Designing a minibinder for the EnvZ-partnered response regulator

The target is the DNA-binding response regulator of the two-component system with EnvZ.

Target sequence: MSTKKQILVVDDDIEIKELLSEYLDQAGFSVLTAGEGKEMQRVLATNTPDLIVLDVMMPGDDGFTLCQKIRRTSQVPIIILTANSDEADRIVGLEIGADDYMAKPFSPRELLARIKALLRRSSYTKPTQGRYFMFAHWKLDTLTRQLINQHDNATTELSGSEFNMLKLFVTNPNQVLSRDALSDATRGREALPLERGIDIQLSRLRQKLGDNSKSPTLIKTIRGRGYVLITEVSYDD

Starting binder: QPPPNYTKAQLKAALRRFEEEFNLDEDEEGDEEEDERRILAFIRRHSSSPQRFLQKLLILAGTSKRARRAAKRAYRRLQ

All structures and binding effects described here are computed predictions, not measurements.

How does Q55A+L58F, in the binder's third helix, compare with the starting design, our first reference?

Result: The candidate scores below it and cannot be placed reliably on the target. Gln55 lies against the target's Ile16, Pro105 and Phe106 and hydrogen-bonds to the Phe106 backbone, while Leu58 touches Pro105. Alanine cannot make that bond, a plausible cost, though the two replacements are not separated.

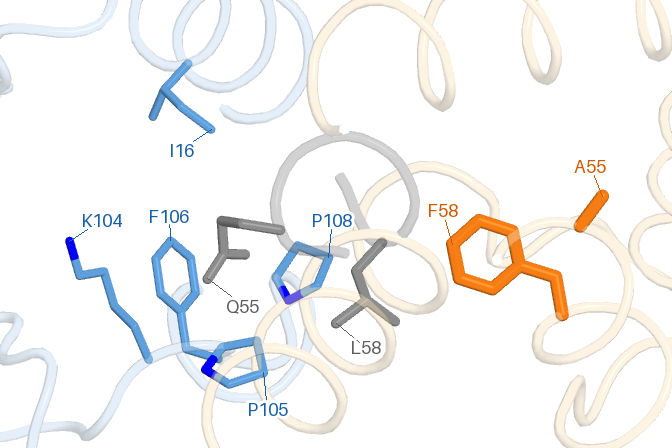
Q55A+L58F on the earlier pose near the target's Ile16, Pro105 and Phe106, with old side chains gray, new ones orange and target residues blue. The close-ups each come from a single predicted structure, whose polar contacts are dashed; a bond that most other predictions lack is treated as absent in the text.

What happens with K12R+P50L, in the first and third helices?

Result: This candidate ranks higher and becomes the reference. Neither position holds a lasting target contact before or after, but the binder shifts. Its Glu36 now meets the target's Ser107 and Arg109, and its Leu40 reaches Pro105. Meanwhile, binder Arg52 gives up salt bridges to Asp12 and Asp13, and Gln55 leaves Ile16. Removing proline may steady the helix, but either replacement could be responsible.

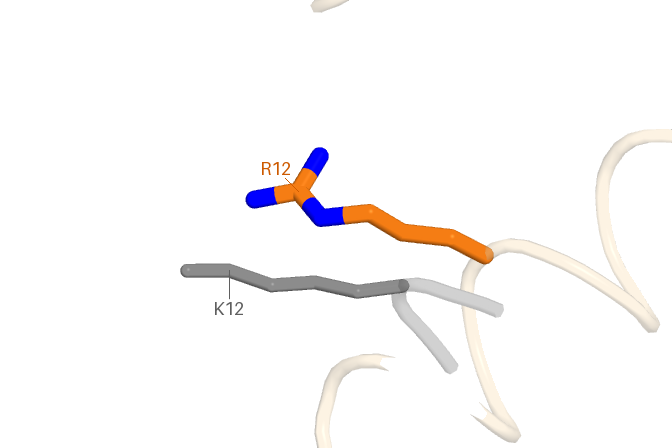
K12R, with the old binder laid onto the new pose and no target residue close enough to draw.

Can lysine and arginine trade places, as in R44K+K56R?

Result: The pair ranks lower, with an uncertain pose. Arg44, in the second helix, rests against the target's Pro105. Lys56, in the third, forms salt bridges with Asp13 and Glu15 and lies along Ile16 and Leu19. Both charges are preserved, so shape probably matters at one site or both.

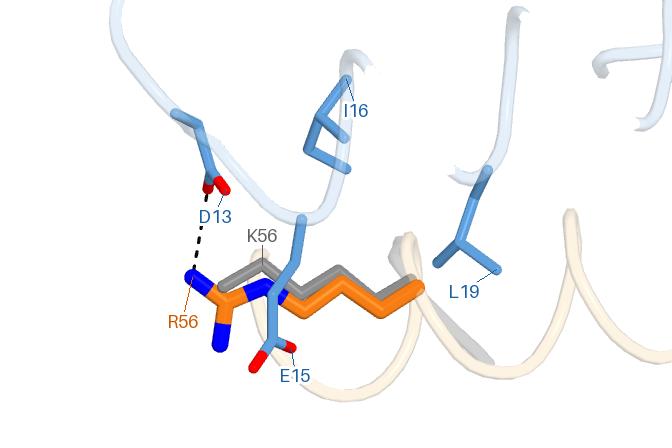
K56R beside the target's Asp13, Glu15, Ile16 and Leu19.

What does E32Q+Q55V do?

Result: It scores far below the reference, and no dependable binding mode emerges. Glu32, in the second helix, only grazes the target's Arg109. Valine at 55 cannot hydrogen-bond to the Phe106 backbone, and its branched shape suits helices poorly, making it the likelier culprit.

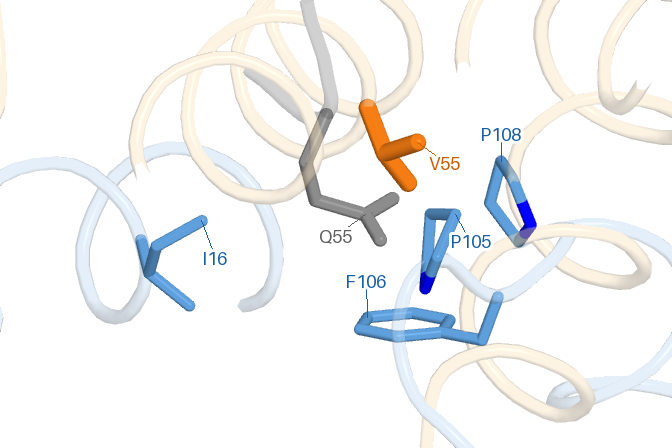
Q55V on the earlier pose, near the target's Ile16, Pro105, Phe106 and Pro108.

How does arginine at 56 fare in E32Y+K56R?

Result: The candidate ranks lower, its placement unresolved. Tyrosine removes a negative charge near the target's Arg109, but K56R is the replacement shared with an earlier loss. Arginine's broad tip may fit less well than lysine's between the target's acidic and hydrophobic residues.

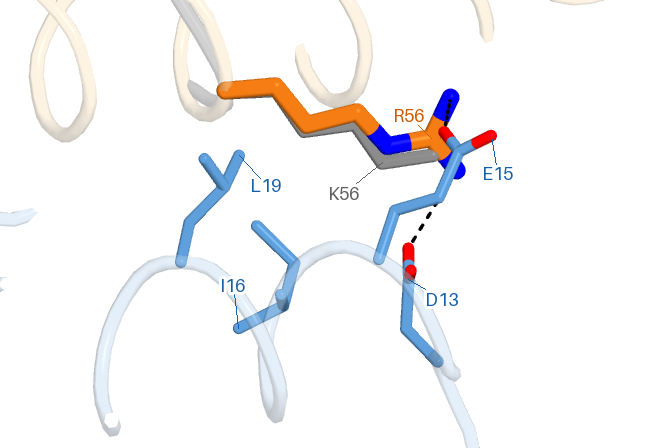
K56R with the target's Asp13, Glu15, Ile16 and Leu19.

What about the hydrophobic pair K56V+L60F?

Result: It ranks far lower, and the model finds no trustworthy pose. Valine cannot form Lys56's salt bridges with the target's Asp13 and Glu15. Phenylalanine also adds bulk where Leu60 meets the target's Leu19, so both may contribute.

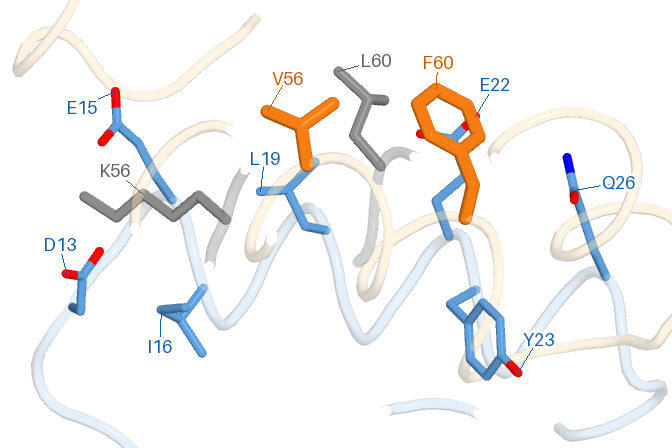
K56V+L60F on the earlier pose, near the target's Asp13, Glu15, Leu19 and Tyr23.

Where does S48R+L58F, in the third helix, land?

Result: It scores above the reference and takes its place. Leu58 touches the target's Pro108 in the shifted pose, and Phe58 covers Ser107 as well. Arg48 just brushes Ala83, where serine had no lasting contact. The broader ring plausibly helps, although it is not tested alone. Its presence here also points toward Q55A as the first candidate's problem, though the pose has since changed.

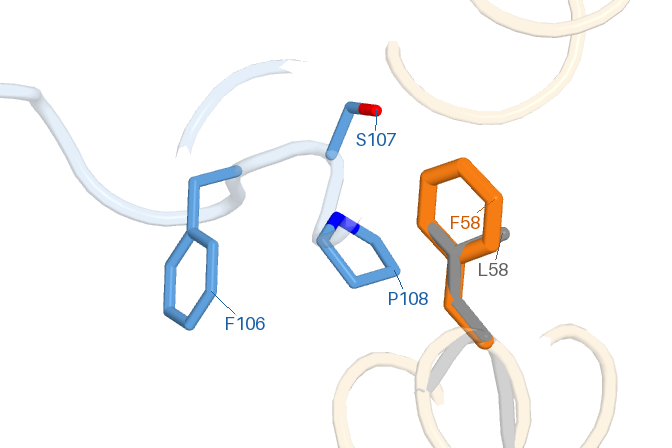
L58F beside the target's Phe106, Ser107 and Pro108.

How does the binder respond to L40T+Q55W?

Result: This candidate scores far below the reference, with no reliable pose. Leu40 and Gln55 both lie against the target's Pro105 and Phe106. Threonine offers less hydrophobic surface, while tryptophan is probably too bulky to reproduce glutamine's bond to the target backbone.

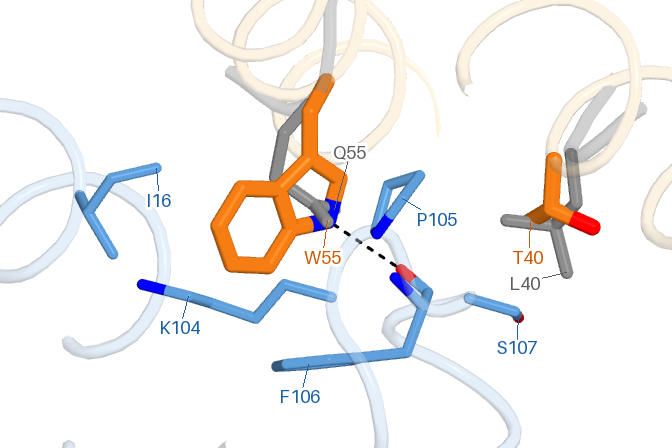
L40T+Q55W near the target's Ile16, Pro105 and Phe106.

What follows from N5R+I59L, in an early loop and the third helix?

Result: The pair ranks far lower. Position 5 stays clear of the target. Ile59 contacts the target's Leu19, Leu20 and Pro108, and leucine keeps these while adding Ile16 and Phe106. The contacts do not explain the drop: touching more residues need not mean a better fit.

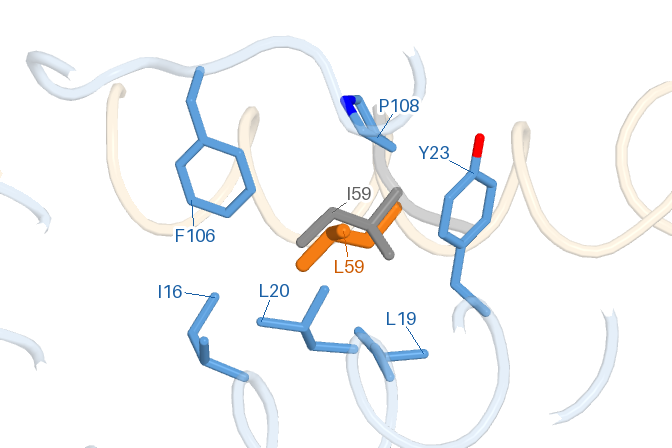
I59L among the target's Ile16, Leu19, Leu20, Phe106 and Pro108.

What if E36K+R44E reverses charges on the second helix?

Result: The candidate falls far below the reference and has no settled placement. Glu36 hydrogen-bonds to the target's Ser107 and forms a salt bridge with Arg109, which lysine would be expected to repel. Glutamate at 44 may also cover the target's Pro105 less well than the longer arginine.

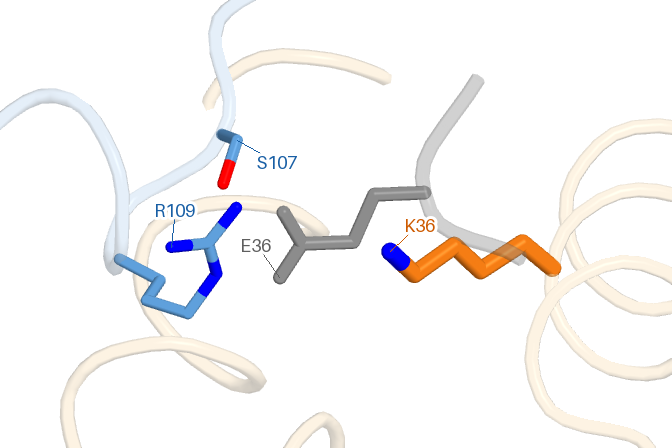
E36K on the earlier pose, facing the target's Ser107 and Arg109.

What does the single replacement A74E do in the fourth helix?

Result: It ranks higher, giving a new reference. Neither side chain keeps contact with the target, but the backbone of binder Thr63 gains a hydrogen bond to the target's Gln26. The gain belongs to A74E and seems indirect, perhaps acting through the binder's fold or overall charge.

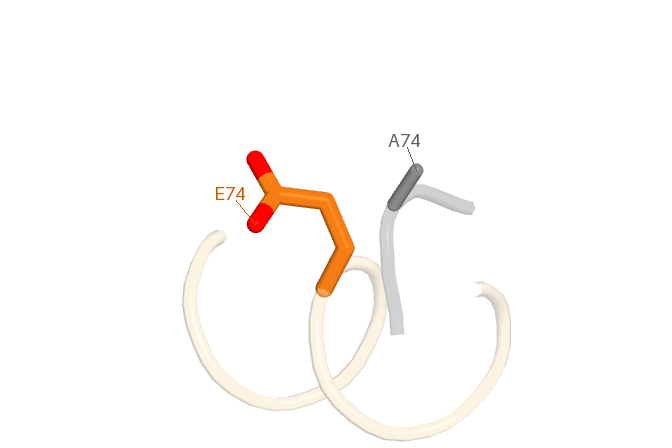
A74E, with the old binder laid onto the new pose and no target residue within drawing range.

How does E32P+E36K compare?

Result: It scores far below the reference, and its position on the target is unclear. Lysine at 36 again puts a positive charge where glutamate paired with the target's Arg109. Proline may also disturb the second helix, but the repeated loss suggests that position 36 favors an acid.

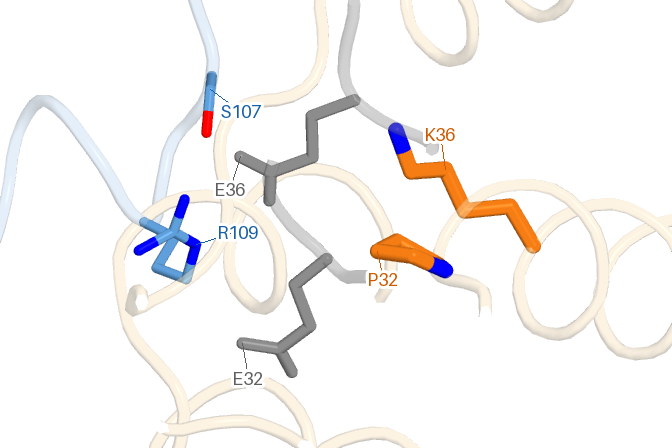
E32P+E36K on the earlier pose, near the target's Ser107 and Arg109.

What is the effect of E32R+Q55M?

Result: The candidate ranks far lower. Arg32 presses against the target's Arg109, bringing like charges together. Met55 retains Pro105 and Phe106 and adds Pro108, but loses the backbone hydrogen bond. Elsewhere, binder Phe58 leaves Phe106 and Thr63 releases Gln26. Repulsion and the missing bond at 55 are both plausible causes.

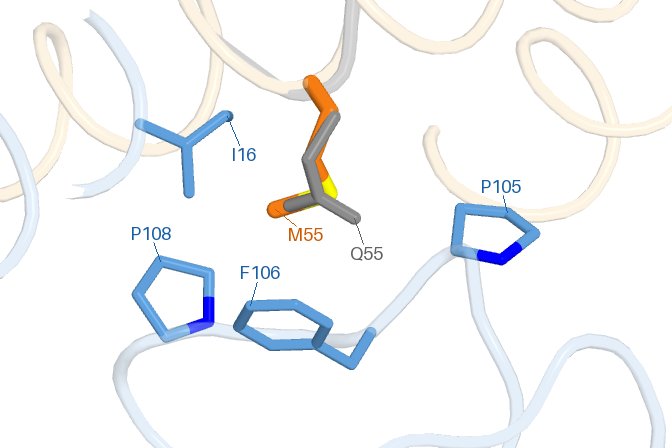
Q55M beside the target's Ile16, Pro105, Phe106 and Pro108.

Where does E33F+L60I stand?

Result: It scores far below the reference. Phe33, in the second helix, leans on the target's Arg109, which glutamate only skimmed, and Ile60 still touches Leu19. However, binder Thr63 loses Gln26, and Arg66 parts from the target's Tyr23 and Ala27. Those losses, or removing an acid near Arg109, may outweigh the added contact.

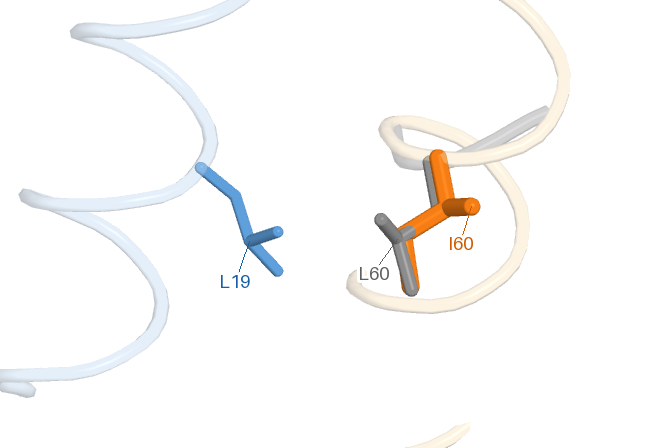
L60I next to the target's Leu19.

What comes of L60R+A67L, in the third and fourth helices?

Result: This candidate ranks higher and becomes the reference. Arg60 keeps the contact with the target's Leu19 and adds a salt bridge to Glu15, while position 67 loses a faint touch on Gln26. Binder Glu36 settles against Ser107 and Ile59 reaches Phe106, though Tyr6 loses Glu15, Phe58 loses Phe106 and Thr63 loses Gln26. Arginine's long stem and charged tip suit this boundary between hydrophobic and acidic surface, probably explaining the gain, although A67L may contribute.

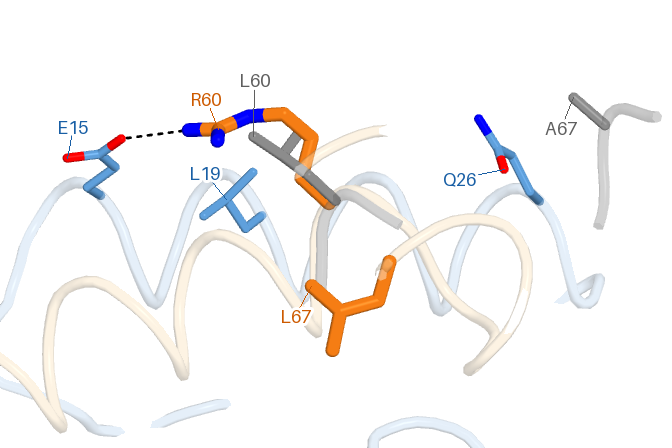
L60R+A67L with the target's Glu15, Leu19 and Gln26.

The best design overall carries K12R+S48R+P50L+L58F+L60R+A67L+A74E. It ranks far higher than the start, and its interface is predicted with confidence.

Final binder: QPPPNYTKAQLRAALRRFEEEFNLDEDEEGDEEEDERRILAFIRRHSRSLQRFLQKLFIRAGTSKRLRRAAKREYRRLQ

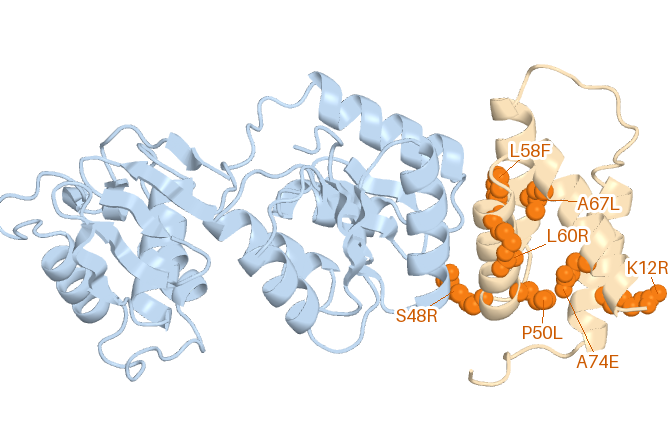
The whole final complex, with the target pale blue, the binder pale orange and side chains that differ from the start as orange spheres.

The predictions favor a binder whose second and third helices cover the target's hydrophobic surface. Binder Leu40, Ile43 and Arg44 lie over Pro105, Phe58 covers Ser107 and Pro108, and Ile59 meets Leu19, Leu20 and Phe106. Gln55 adds a hydrogen bond to the Phe106 backbone, and every candidate replacing it ranks lower. At the edges, the predictions favor complementary charges: Glu36 facing the target's Arg109, Lys56 facing Asp13 and Glu15, and Arg60 facing Glu15.

They argue against positive charges near the target's Arg109, against replacing binder Gln55 or Lys56, and against assuming that similar side chains, such as leucine for Ile59, are interchangeable. Because these lessons come from paired replacements, the role of each single position remains an inference.